Student: How does a small helical binder grip a surface where charged side chains sit among proline, alanine, leucine and tyrosine? That is the problem posed by this NAD(P)-binding domain-containing protein from Sneathiella.

The target is: MGVLDGKIVGFVGTDHLGKPLAKRIRTAGAKTYAFHNIPATRYDFAREGISLCESPAEVADKTSGGAIILTHSDQKQLSAMMEGENSFLEHLTSGTLVIDMGAGDPDVSKEYKKAAQEKGAIWISAPISADESKVASGDLEIQASASDNEYTLALPILNCLGKSISRVDN

The starting minibinder, 76 residues long, is: SERQLRIMKSIIREFIEELKGKLSKGFFERLMKEIKEAKTDEELVKVMKKYAKDDEEVAKVAQIAIGLRKAFRRQQ

Here is the predicted structure of the unmutated complex.
Amino acid sequence: MGVLDGKIVGFVGTDHLGKPLAKRIRTAGAKTYAFHNIPATRYDFAREGISLCESPAEVADKTSGGAIILTHSDQKQLSAMMEGENSFLEHLTSGTLVIDMGAGDPDVSKEYKKAAQEKGAIWISAPISADESKVASGDLEIQASASDNEYTLALPILNCLGKSISRVDN
Amino acid sequence: SERQLRIMKSIIREFIEELKGKLSKGFFERLMKEIKEAKTDEELVKVMKKYAKDDEEVAKVAQIAIGLRKAFRRQQ
């Protein structure tokens, strides 16, 4: 029985780290719903037993009340995922925890955190800077920008991904 | 399911689109049309195997189609 058995975890990715991250979450036992921009990654997800979604918005719909991990390599990729009609943010619902593990502009991330809060969701930033092998082995050092309560909610997920997890103030 | 077939087609078409510059225009257009018209995952795999006989890059995509079909049937 995996440590995330009975949990629902969503995944939205646009970069090369999405594959090993989603694999670790799925291997931990989570029912995983995912979207990724790269077709080869979507193929790999299907082979790993991850349920494919057709958009970030569908991931948000399928994982309401659960946790969602975002990966992206720049602000443009994050903005494309978050904004517009039928976007991820439009479909985000109360009770959902978003863990943004990508690189982005801190000021823009604060705006997305605020927008998530207005919907009753939680948004934390836990950026990673590592190669695929370190992600795959679960050897990440993760520093989450979160309140104590937000950190406590995220920790079960983060512990599946890294060996050293810490919190910093927002 | 119809949703799974749609997802399979989306993935397969993206791979074939990357081959556009390596395929003749007529071959590419016929292949893309038959992918679109397939009504089942079985028909889609048959289309891919048909075209795989004439191009080894398409044969690689046919293996992806076969793999997707297997993966989705395990999830049903």

Tutor: It has to cover nonpolar surface while leaving charges with partners or water. Every structure and outcome here comes from computation, not from experiment.

At the start, the binder's first helix sets Arg3, Arg6 and Ile7 against the target's stretch from Leu52 to Glu58, and Ile11, Glu14 and Phe15 against the helix bearing Pro39, Ala40 and Arg42. Its fourth helix meets target Tyr43, Ala46, Ile50 and Leu52.

Student: True or false: p.Ile64Val boosts the binder's predicted affinity.

Tutor: False; it stays about level. Valine, one carbon smaller, still rests against target Tyr43 from the fourth helix. Binder Arg3 gains a salt bridge to target Glu54, and binder Gln75 a hydrogen bond to the target's Ala46 backbone, without net benefit. The starting design remains the current lead.

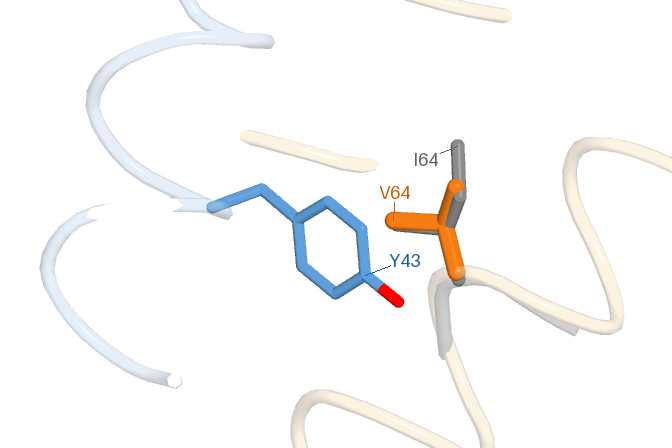
Binder mutation p.Ile64Val is shown beside target Tyr43, with the old side chain gray, the new one orange and the target blue. Throughout, dashed lines are the polar contacts of just the one model drawn; the discussion ignores those that don't recur across predictions.

Student: Is p.Phe15Met predicted to improve on the current lead?

Tutor: Yes, it is an improvement, and it is carried forward. Methionine covers target Pro39 and Ala40, as phenylalanine does. Binder Ile11 now reaches Pro39 too, and binder Gln75 bonds to the target's Ala46 backbone. A flexible chain may settle against these small residues more easily than a rigid ring.

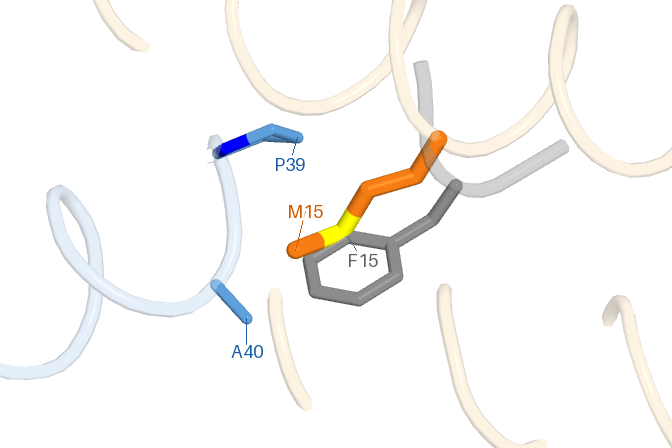
Mutation p.Phe15Met is shown with target Pro39 and Ala40.

Student: Is p.Ala71Met worth pursuing for binding?

Tutor: No, it is predicted to bind worse. This fourth-helix alanine touches target Ala46, and methionine adds target Tyr43 and Arg47. But binder Phe72 loses target Ala46 and Leu52, and binder Gln75 loses its backbone bond. The extra bulk seems to cost its neighbors their fit.

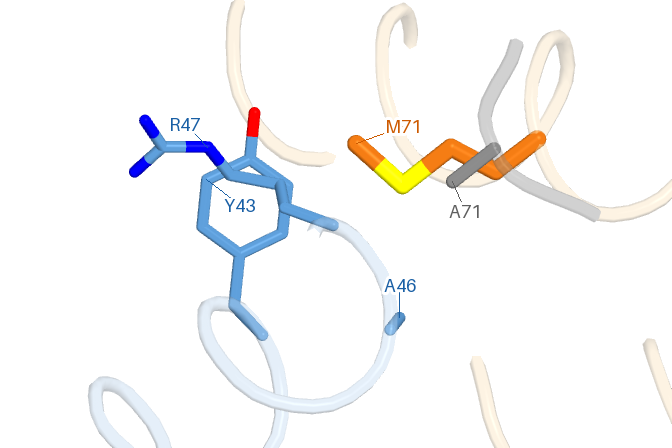
Mutation p.Ala71Met is shown with target Tyr43, Ala46 and Arg47.

Student: True or false: p.Ile7Val raises the computed affinity.

Tutor: False; it goes down. Both side chains lie against target Leu52 and Glu54, so the contacts alone do not explain the drop. Perhaps the shorter valine fills that space less snugly.

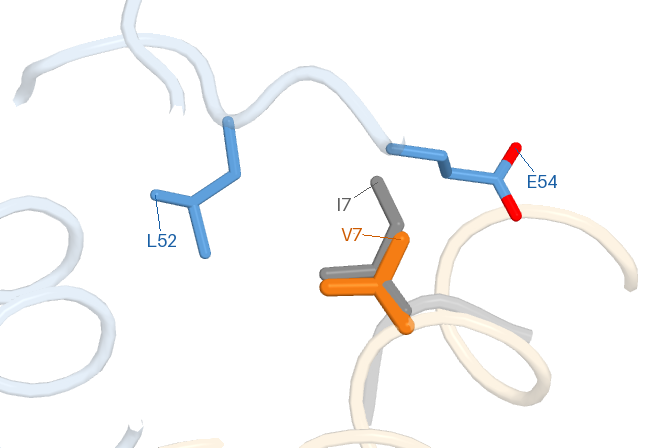
Mutation p.Ile7Val is shown with target Leu52 and Glu54.

Student: Do the predictions put p.Ala71Glu ahead of the current lead?

Tutor: No, behind it. Glutamate keeps the contact with target Ala46, but binder Phe72 and Gln75 both lose their hold on that residue. Since a nonpolar and a charged replacement both do worse, position 71 probably needs to stay small.

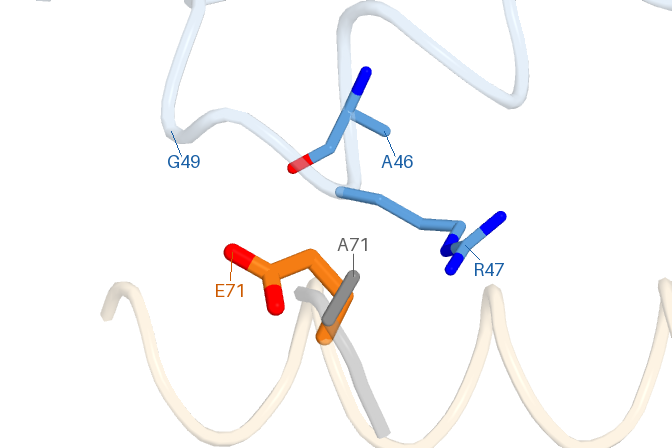
Mutation p.Ala71Glu is shown with target Ala46, Arg47 and Gly49.

Student: Is p.Arg3Lys a step worth taking?

Tutor: No, predicted binding is far worse. Arginine hydrogen-bonds to the backbone of target Leu52 and pairs with target Glu58. The lysine variant cannot be placed reliably on the target, so its contacts are unknown. Positive charge alone seems insufficient; arginine's broad guanidinium group may serve several partners at once.

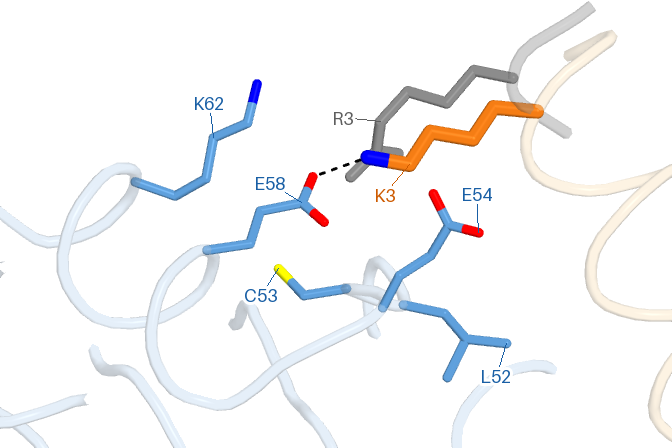
Mutation p.Arg3Lys is shown with target Leu52, Cys53, Glu54, Glu58 and Lys62.

Student: True or false: p.Glu14Lys strengthens modelled binding.

Tutor: False; it weakens it. Glutamate leans on target Pro39 and forms a salt bridge with target Arg42. Lysine keeps Pro39 and finds the backbone of target Asn37, but gives up the bridge, which is the likely cost.

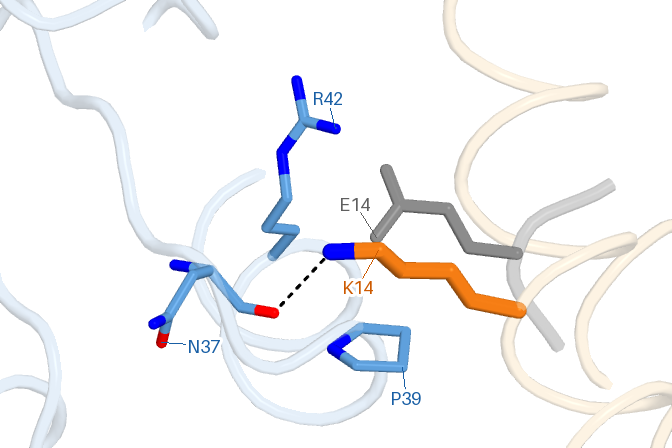
Mutation p.Glu14Lys is shown with target Asn37, Pro39 and Arg42.

Student: Is p.Ile64Phe expected to be an improvement?

Tutor: No, it is a step backward. Phenylalanine retains target Tyr43 and adds target Ala40, so lost contacts are not the explanation. Given that valine is tolerated, the position may suit a compact aliphatic group better than a large ring.

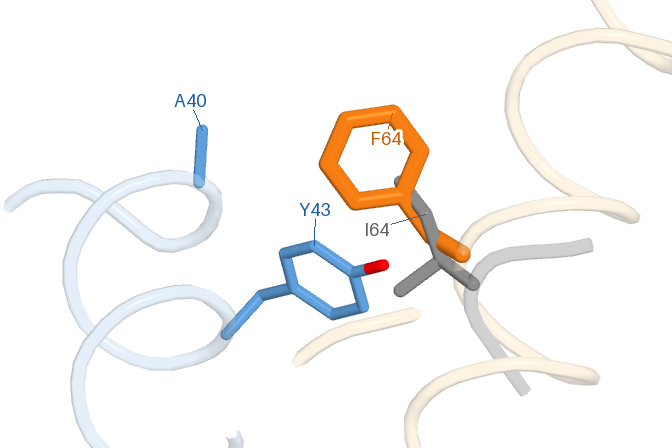
Mutation p.Ile64Phe is shown with target Ala40 and Tyr43.

Student: Does p.Glu14Gln merit pursuing?

Tutor: No, it is predicted to bind less well. Glutamine has nearly glutamate's shape, stays on target Pro39 and bonds to the target's Asn37 backbone. Being neutral, it cannot form the salt bridge with Arg42, which suggests that the charge itself matters.

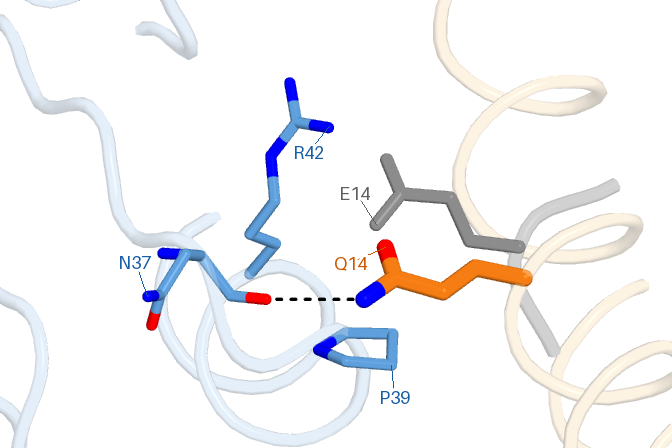
Mutation p.Glu14Gln is shown with target Asn37, Pro39 and Arg42.

Student: True or false: p.Ile7Arg increases predicted affinity.

Tutor: False; it falls sharply, and no trustworthy bound arrangement emerges. Isoleucine sits against target Leu52 and Glu54. Although that glutamate might seem to invite arginine, this result and the valine one suggest a need for a well-fitted nonpolar side chain.

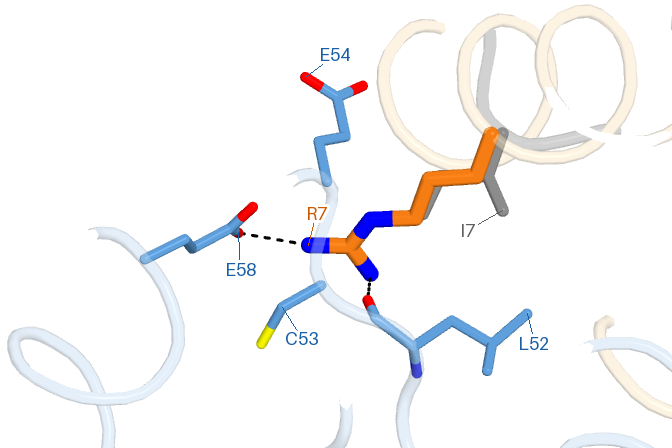
Mutation p.Ile7Arg is shown with target Leu52, Cys53, Glu54 and Glu58.

Student: Is p.Gln75Glu predicted to beat the current lead?

Tutor: No, they are roughly equal, so glutamine stays. Near the binder's end, glutamate trades the hydrogen bond to the target's Ala46 backbone for one to target Ser51, while binder Phe72 slips off Ala46. The gain and losses may cancel.

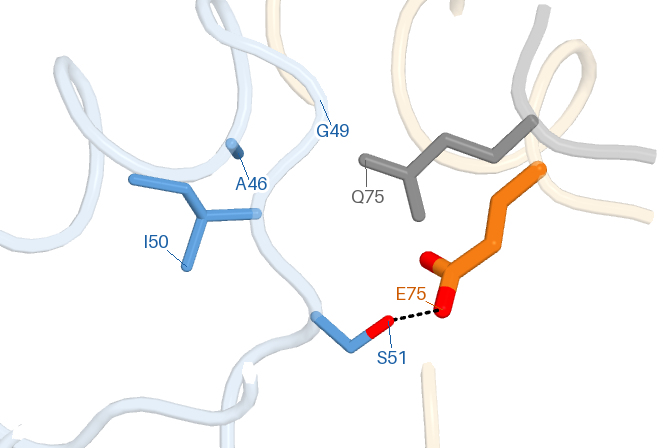
Mutation p.Gln75Glu is shown with target Ala46, Gly49, Ile50 and Ser51.

Student: Is p.Glu14Ala worth pursuing?

Tutor: No, its computed binding is weaker. Alanine still touches target Pro39 but offers target Arg42 no charge. Lysine, glutamine and alanine differ widely, yet all lose that salt bridge and all do worse, pointing to a shared cause.

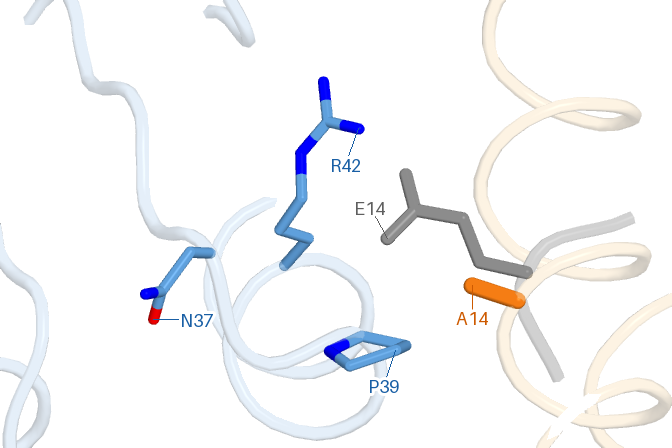
Mutation p.Glu14Ala is shown with target Asn37, Pro39 and Arg42.

Student: True or false: p.Leu68Asp boosts the expected affinity.

Tutor: False; it drops steeply. Leucine, on the fourth helix, lies against target Tyr43, whereas the aspartate variant has no dependable docking position. Pressing a carboxylate against an aromatic ring would probably strip away its water without supplying a countercharge.

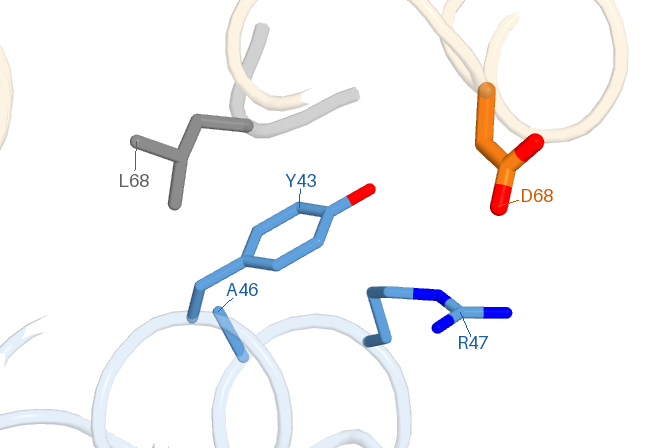
Mutation p.Leu68Asp is shown with target Tyr43, Ala46 and Arg47, with the variant laid onto the earlier design's pose.

Student: Does p.Ser10Thr improve on the current lead in the predictions?

Tutor: Yes, and it joins p.Phe15Met in the current lead. Both serine and threonine only graze target Arg42 from the first helix, so the contacts leave the gain unexplained. The added methyl group might subtly adjust local packing.

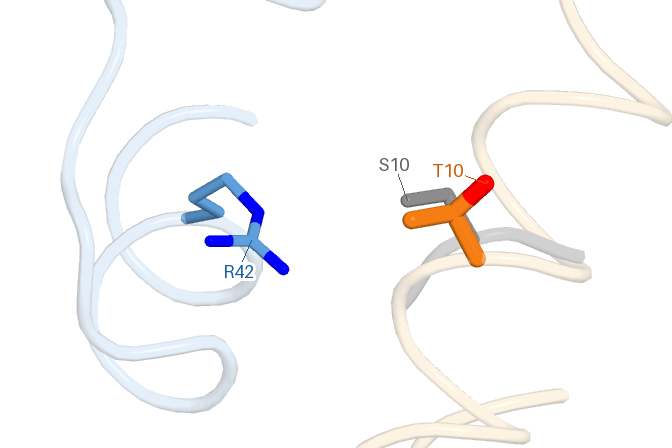
Mutation p.Ser10Thr is shown with target Arg42.

Student: Is p.Glu18Gln worth taking further?

Tutor: Not for binding, which is predicted to be about unchanged, so glutamate stays. Either residue merely brushes target Pro39 from the first helix. Unlike binder Glu14, this glutamate has no salt bridge to the target to lose, which may explain the tolerance.

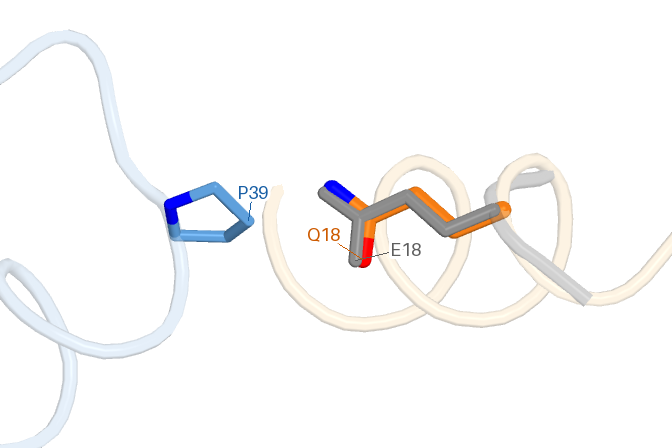
Mutation p.Glu18Gln is shown with target Pro39.

Student: True or false: p.Gly67Asp raises modelled affinity.

Tutor: False; it goes down. This fourth-helix glycine hardly reaches target Tyr43, while aspartate both presses against it and hydrogen-bonds to it. The added contacts do not account for the decline; crowding or partial burial of the charge may outweigh them.

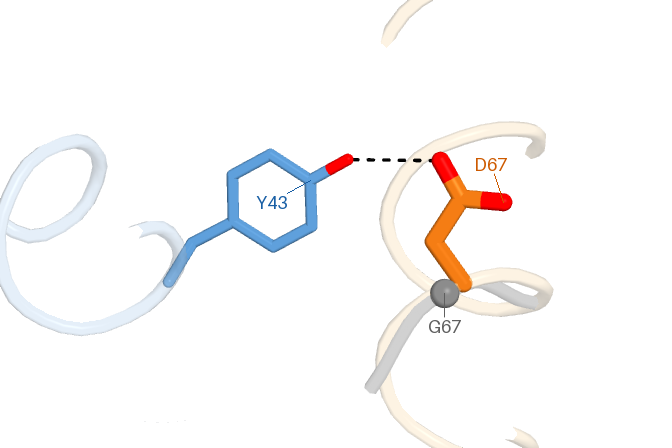
Mutation p.Gly67Asp is shown with target Tyr43.

Student: Which design comes out best overall?

Tutor: The one carrying p.Ser10Thr + p.Phe15Met. It is predicted to bind far better than the start, and its interface is modelled with confidence.

Its sequence is: SERQLRIMKTIIREMIEELKGKLSKGFFERLMKEIKEAKTDEELVKVMKKYAKDDEEVAKVAQIAIGLRKAFRRQQ

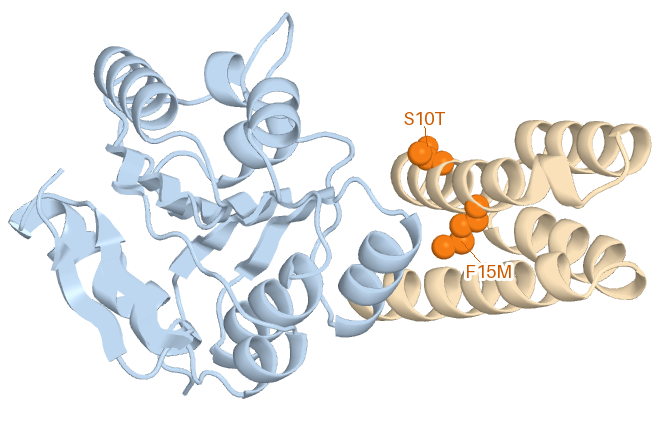
The whole final complex is shown with the target pale blue, the binder pale orange and the side chains of p.Ser10Thr + p.Phe15Met as orange spheres.

Student: What does this target want from a binder, then?

Tutor: The predictions favor nonpolar packing flanked by specific charge pairs. On the first helix, they favor arginine at 3 for target Glu54, Glu58 and the Leu52 backbone, isoleucine at 7 against target Leu52, and glutamate at 14 for target Arg42. Methionine is preferred to phenylalanine at 15, over target Pro39 and Ala40, and threonine to serine at 10, for unclear reasons.

On the fourth helix, they favor leucine at 68 and isoleucine or valine at 64 against target Tyr43, with small residues at 67 and 71. Binder Arg6, Ile11 and Phe72 also make contacts, though no step tests them, while 18 and 75 tolerate either glutamate or glutamine.

Above all, the predictions argue against lysine at 3, arginine at 7 and aspartate at 68. They also disfavor shortening Ile7, removing the negative charge at 14, enlarging 64 or 71, and placing aspartate at 67, even where the new side chain touches more of the target.